# Nanobody mutations at the surface of APE_1986.1

The target, uncharacterized protein APE_1986.1 from Aeropyrum pernix: MRALIFGRFQPFHKGHLSIVKWAFERGYSELVFLVGMASENYTPRNPFTAGERIEMIRLSFLDAGLPLEKAITATIRTLETSIGSVYYVLSYVPRVDTILTRNPVIAKIFLDAGVNVERPPLFNRDEWRGEKIRMWIARGDDRWRSTVTPSTARFIEEIGGVERIRWSLASD

The starting binder, a nanobody (VHH): QLQLVESGGGLVQAGGSLRLSCTASGSVSVMGWFRQGPGKEREFVAYIIVRLDAPYYADSVKGRFTISRDNAKNTLYLQMNSLKSEDTAVYYCAVDGVDSKPEFVWGKGTRVTVSS

Co-folded model of the target and the binder:
Amino acid sequence: MRALIFGRFQPFHKGHLSIVKWAFERGYSELVFLVGMASENYTPRNPFTAGERIEMIRLSFLDAGLPLEKAITATIRTLETSIGSVYYVLSYVPRVDTILTRNPVIAKIFLDAGVNVERPPLFNRDEWRGEKIRMWIARGDDRWRSTVTPSTARFIEEIGGVERIRWSLASD
Amino acid sequence: QLQLVESGGGLVQAGGSLRLSCTASGSVSVMGWFRQGPGKEREFVAYIIVRLDAPYYADSVKGRFTISRDNAKNTLYLQMNSLKSEDTAVYYCAVDGVDSKPEFVWGKGTRVTVSS
Repeated sequence: MRALIFGRFQPFHKGHLSIVKWAFERGYSELVFLVGMASENYTPRNPFTAGERIEMIRLSFLDAGLPLEKAITATIRTLETSIGSVYYVLSYVPRVDTILTRNPVIAKIFLDAGVNVERPPLFNRDEWRGEKIRMWIARGDDRWRSTVTPSTARFIEEIGGVERIRWSLASD
Repeated sequence: QLQLVESGGGLVQAGGSLRLSCTASGSVSVMGWFRQGPGKEREFVAYIIVRLDAPYYADSVKGRFTISRDNAKNTLYLQMNSLKSEDTAVYYCAVDGVDSKPEFVWGKGTRVTVSS
């Protein structure tokens, strides 16, 4: 049984990983990660490339001891296209049985298209939000390191992601 | 206080080349270039992360511009080739990572004019 997890993953953080762990415990056998806004990178809202975000998913699985062969990744250029949007989204992923989302608008759209929807538990730690994590990186606030897995934090530093975020904000 | 001194701007015909220089008065972690064209917002051009010797370029200049650094002189270079009229701008040197402060330090700018 395959679940779809749809997001920007900017970066892939422990909030996302918590949903992943819950999904495997729930009995999903494979997870499909759809990386949205895949053509945007080096911007304040989308600093990382789609490939870098896919690498973060892989690194997070490894750090957590999760099976890489159960993760399927795909990319889509945008989330903002109007409508028929479910069938458009589904054309970019292999077969999925259920979308995992807490967004009520996304849930309604997928339900109306006949796709199963499951609402994961709220893993809401205030710090596990992409915007806040990027803000901490930009300000030099080390708390961002604890919001991602250790290998993901090292990867972000190795690719110059800290500098990238700071410089993308300067280019207003 | 960290000082940035830019040079190398001027007038050049389309298709031509210029080299910009920027010297920092102290140690820096990242150096780069922004530009502001007539009636436009300031936009990113390129930077280099000193510790990684890793350049990054805006798409509009990739393949035409080359950023490099002389670490002994704290000097950043921007080699601009195949210049186009849309490259006309004031080019600003910038640095970050000074004293762990989040704010960038900016140069005064050097003007590049590309005639068609």

The site is mostly helical. Binder residues V30, F34, Y47, A94 and F104 gather around target W167. Nearby, binder R51 and D96 form salt bridges with target E163 and R166 respectively, while binder Y56 rests against Y42 in a target loop.

All structures and outcomes here are computed, not measured, with each effect drawn from a comparison of predicted interfaces. Every mutation is in the binder, and each variant is judged against the running best, initially the starting design. Numbering is sequential along each chain and follows no antibody scheme.

## Variant 1: G32A/V95I

Q: Does G32A/V95I bring about stronger binding than that of the running best?

A: No, predicted binding weakens greatly. G32, just after CDR1, and V95, at the base of CDR3, both graze target W167, and the variant has no reliable placement on the target. Each mutation adds a carbon, which may crowd the tryptophan or disturb the binder's own packing, but their effects cannot be separated.

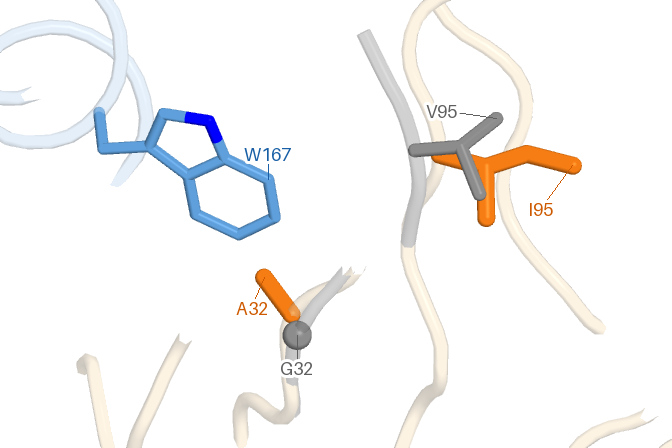
G32A/V95I overlaid on the earlier pose near target W167, with old side chains gray, new ones orange and target residues blue. Only one of the repeated predictions is pictured each time, with dashes for its possible hydrogen bonds; the text counts only contacts that most of the models share.

## Variant 2: Y56W

Q: How is binding affected by Y56W?

A: Very negatively, in the prediction. Y56, at the far end of CDR2, lies against target Y42. With tryptophan there, the modelled complex becomes uncertain. Aromatic character alone seems insufficient, perhaps because the larger indole does not fit where tyrosine does.

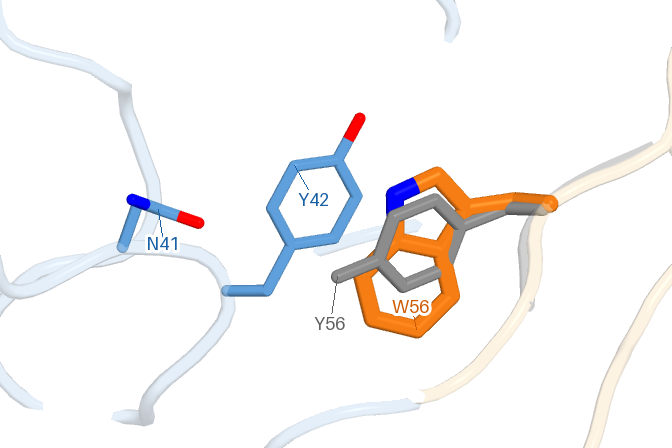
Y56W overlaid on the earlier pose, beside target N41 and Y42.

## Variant 3: Y47M

Q: Is Y47M likely to make the binder stickier toward the target?

A: No, it is predicted to be far less sticky. Y47, on the strand leading into CDR2, presses against target W167, and no convincing docking remains after the swap. Methionine is hydrophobic but flexible, and probably cannot replace the flat, rigid surface of a ring.

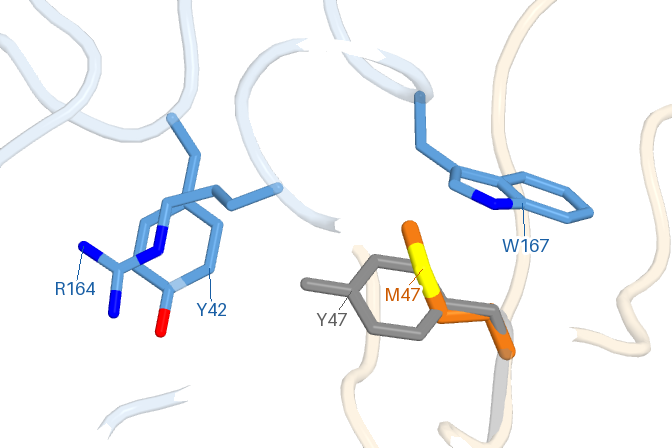
Y47M overlaid on the earlier pose, with target Y42, R164 and W167.

## Variant 4: Y56L

Q: Does Y56L give stronger binding than the running best?

A: No, modelled binding weakens sharply. Leucine replaces the ring that meets target Y42, and the binder's position is left in doubt. Since both a larger aromatic and a smaller aliphatic residue fare badly, tyrosine's particular shape or its hydroxyl may matter.

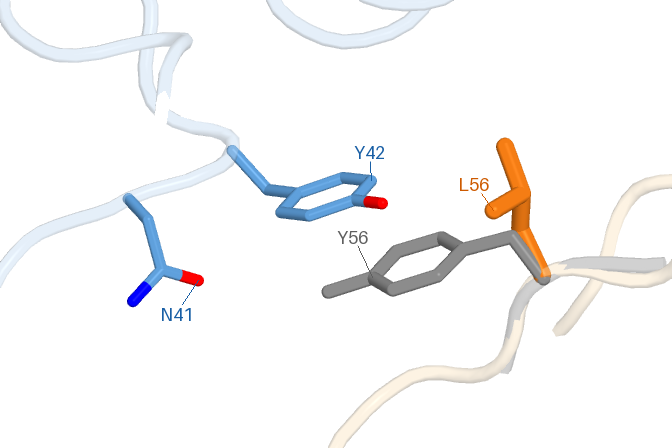
Y56L superimposed on the earlier pose, beside target N41 and Y42.

## Variant 5: A94E

Q: How does A94E affect binding?

A: Negatively, by a large computed margin. A94 sits at the foot of CDR3 with its methyl group against target W167. The glutamate variant finds no dependable fit, plausibly because it pushes a longer, charged side chain into a tight, nonpolar space.

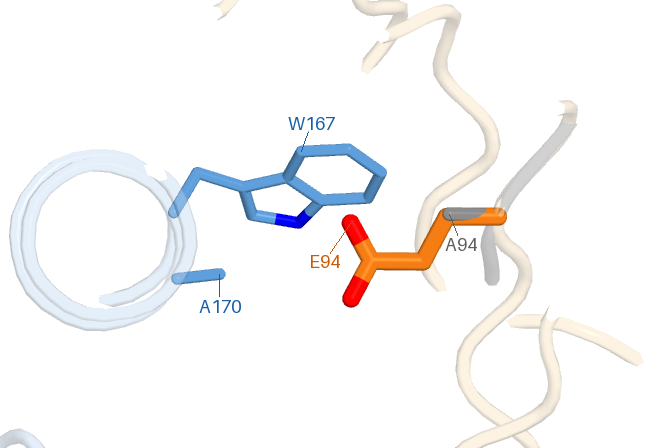
A94E overlaid on the earlier pose, near target W167 and A170.

## Variant 6: D99S

Q: Is D99S likely to make the binder stickier?

A: Yes, it is predicted to be stickier. D99 in CDR3 has no lasting contact with the target, whereas serine lightly brushes target R166. Elsewhere, binder P102 gains packing against target R139, and binder F34 loses its contact with target A170. The benefit may come from the loop settling differently around a small, neutral residue. D99S is carried forward.

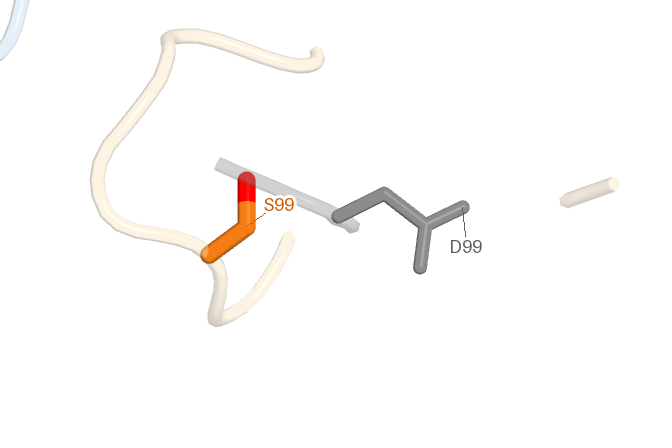
D99S, with no target residue close enough to be drawn.

## Variant 7: S100T

Q: Does S100T bring about stronger binding than that of the running best?

A: No, predicted binding is about the same. Serine and threonine at this CDR3 position both skim target G140 and R166. The extra methyl group seems to be tolerated without adding anything useful, so S100 stays.

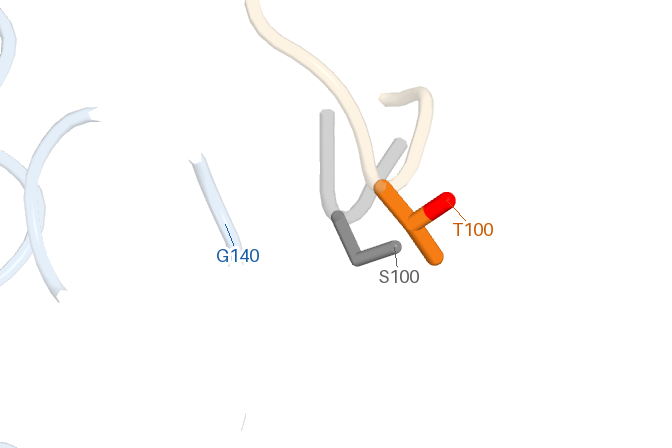
S100T beside target G140.

## Variant 8: V30W

Q: How is binding affected by V30W?

A: The predicted effect is strongly negative. V30 in CDR1 nestles against target E163 and W167. With tryptophan, the binder cannot be placed with any certainty, suggesting that a space suited to valine has no room for a double ring.

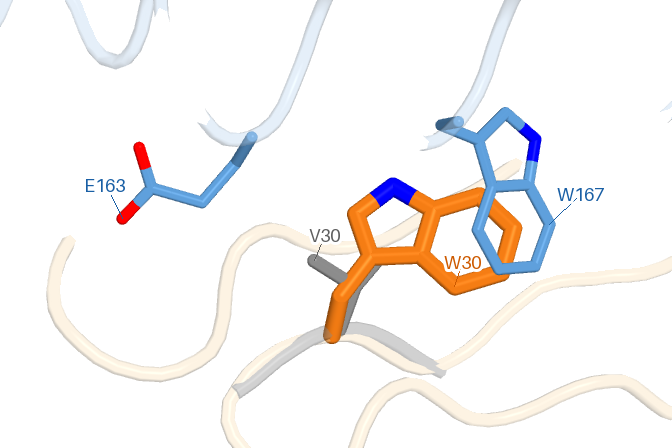
V30W overlaid on the earlier pose, with target E163 and W167.

## Variant 9: D96E

Q: Is D96E likely to make the binder stickier toward the target?

A: No, it is expected to be less sticky. D96 in CDR3 forms a salt bridge with target R166. Glutamate keeps that bridge and adds packing against the same arginine, so the contacts do not explain the decline. One possibility is that the longer side chain costs more to hold in place.

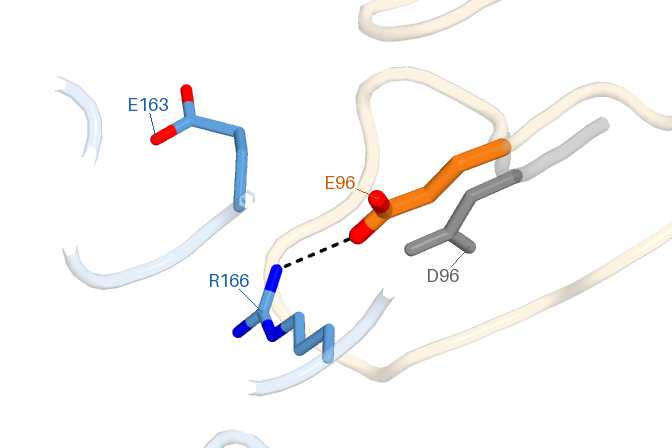
D96E with target E163 and R166.

## Variant 10: E103V

Q: Does E103V give stronger binding than the running best?

A: Yes, stronger binding is predicted. E103 in CDR3 only grazes target R166, and valine makes no persistent target contact, so direct contacts do not account for the gain. Removing a charge or adding a branched side chain may favor the loop's bound shape. E103V joins D99S in the running best.

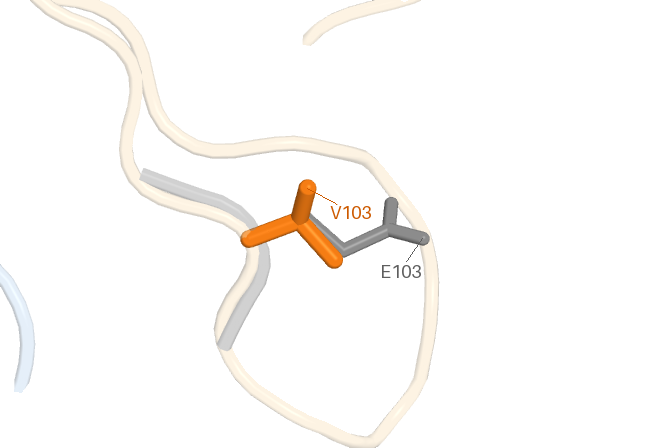
E103V, with no target residue near enough to appear.

## Variant 11: D96E

Q: How is binding affected by D96E now that E103V is present?

A: Negatively, and this time the predicted loss is large. The salt bridge to target R166 again survives, while binder F34 gains contact with target A170 and binder P102 with target G140. These additions do not explain the loss. Two backgrounds now favor aspartate, which suggests that reach matters here as well as charge.

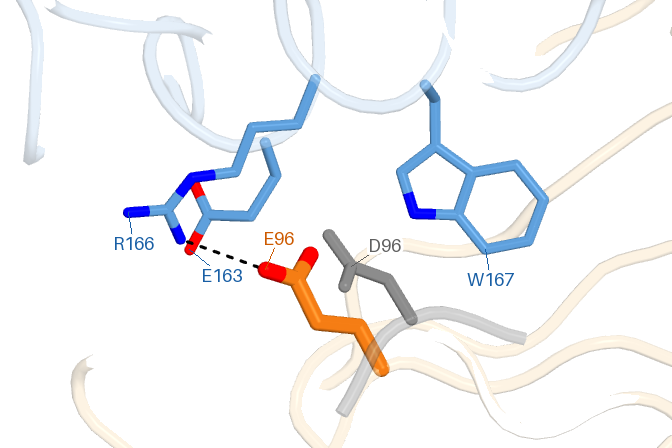
D96E with target E163, R166 and W167.

## Variant 12: V95T/S100G

Q: Is V95T/S100G likely to make the binder stickier?

A: No, it is modelled as much less sticky. V95 has only glancing contact with target W167, as S100 does with target G140 and R166, yet the variant has no well-defined bound arrangement. Threonine adds polarity at the base of CDR3 and glycine adds flexibility within it; either or both could unsettle the loop.

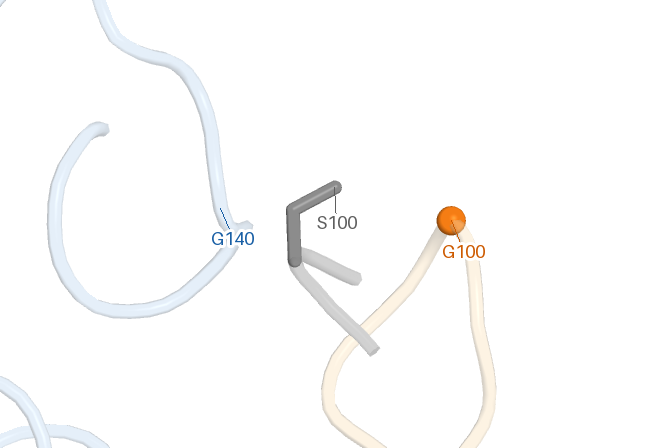
S100G, from the double variant overlaid on the earlier pose, near target G140.

## Variant 13: R51Y

Q: Does R51Y bring about stronger binding than that of the running best?

A: No, computed binding is far weaker. R51 in CDR2 forms a salt bridge with target E163 and a hydrogen bond to the backbone of target E157. With tyrosine, no trustworthy complex emerges. A neutral ring cannot form the salt bridge, and this acidic patch probably favors arginine's charge and reach.

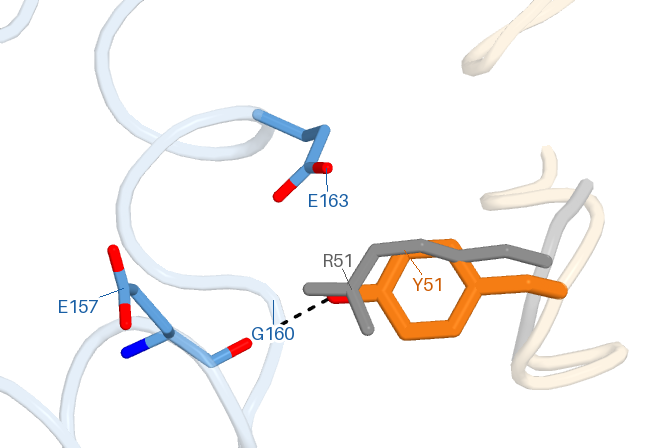
R51Y with target E157, G160 and E163.

## Variant 14: V30Y/R51Y

Q: How does V30Y/R51Y affect binding?

A: Very negatively, according to the prediction. V30 and R51 both meet target E163, with V30 also against target W167, and the double variant's docking is unresolved. R51Y is already damaging alone, so V30Y offers no evident rescue, though its own cost is unknown.

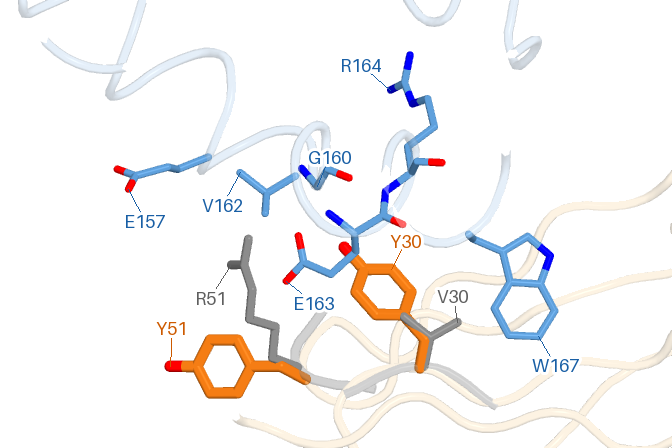
V30Y/R51Y overlaid on the earlier pose, among target residues including E157, E163 and W167.

## Variant 15: V98S/F104I

Q: Is V98S/F104I likely to make the binder stickier toward the target?

A: Yes, the prediction is for a stickier binder. In CDR3, I104 lies against target W167 and A170 just as phenylalanine does, and S98 brushes target R166 where valine has no regular contact. Binder R51 adds packing against target E163, while binder P102 loses it with target R139.

Isoleucine may fit the helix surface more neatly, or serine may suit a loop position near an arginine; neither is tested alone. Both mutations are carried forward.

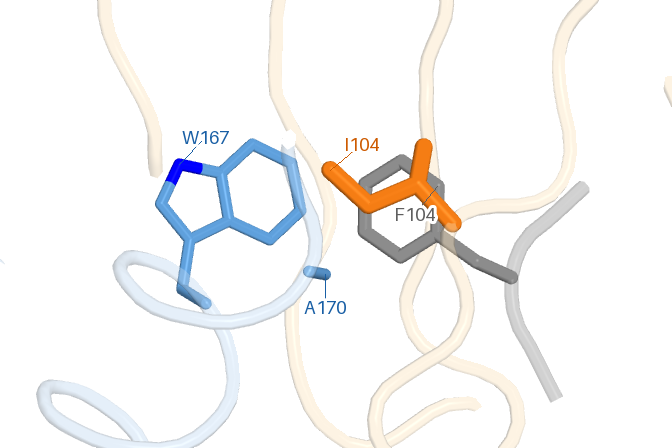
F104I with the old binder overlaid on the new pose, beside target W167 and A170.

## Variant 16: I104S

Q: Does I104S give stronger binding than the running best?

A: No, predicted binding falls steeply. I104 covers target W167 and A170, and with serine the binder has no secure placement. Both phenylalanine and isoleucine support this contact, so the position appears to need a sizeable hydrophobic side chain.

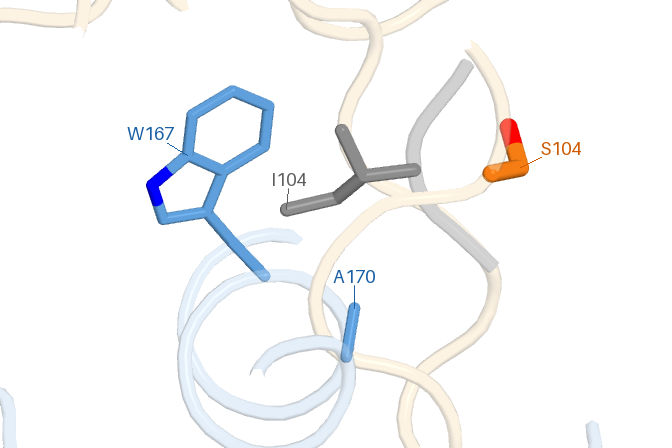
I104S overlaid on the earlier pose, beside target W167 and A170.

## Variant 17: L52Y/S99A

Q: How is binding affected by L52Y/S99A?

A: Negatively, with a large predicted loss. In the running best, L52 in CDR2 skims target residues E157 through G160, and the backbone of S99 now hydrogen-bonds to target R166. The variant yields no credible bound structure. Tyrosine could crowd the end of the target helix, while alanine keeps the backbone groups but might reshape CDR3. The cause cannot be assigned to either alone.

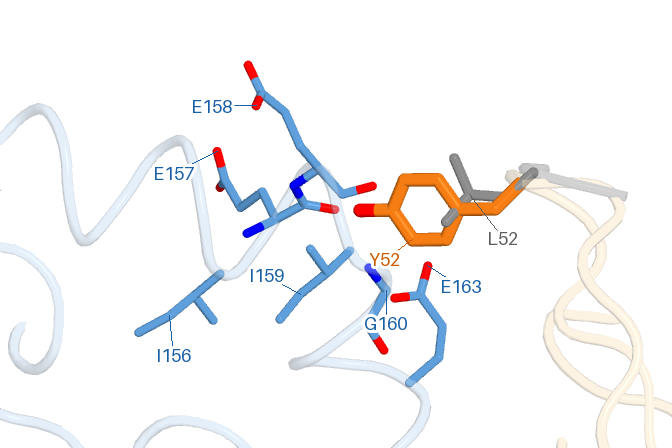
L52Y, from the double variant overlaid on the earlier pose, near target I156 through G160 and E163.

## The design with V98S/D99S/E103V/F104I

Variant 15 ranks best overall, with a confidently modelled interface and far better predicted binding than the start. All of its mutations lie in CDR3.

Its sequence: QLQLVESGGGLVQAGGSLRLSCTASGSVSVMGWFRQGPGKEREFVAYIIVRLDAPYYADSVKGRFTISRDNAKNTLYLQMNSLKSEDTAVYYCAVDGSSSKPVIVWGKGTRVTVSS

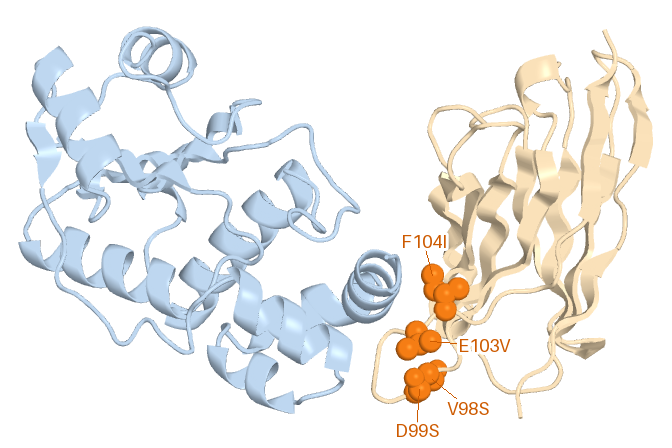
The whole final complex, with the target pale blue, the binder pale orange and side chains that differ from the start as orange spheres.

## What this target wants from a binder

The predictions favor a close-fitting hydrophobic surround for target W167: compact V30 and A94, aromatic F34 and Y47, and a substantial nonpolar residue such as I104, which also meets target A170. Against target Y42, they prefer tyrosine at binder position 56 to tryptophan or leucine.

For the polar contacts, they favor binder R51 facing target E163 and the backbone of E157, and the short acid D96 facing target R166. In the best design, that arginine also hydrogen-bonds to the backbones of binder S99 and K101, while binder P102 rests against it and target A138. Neutral S99 and V103 rank above the acids they replace, so a nearby target arginine is not reason enough for a negative charge.

The predictions argue against a bulky ring at binder position 30, glutamate at 94 or 96, a small polar residue at 104, and giving up the ring of Y47 or the charge of R51.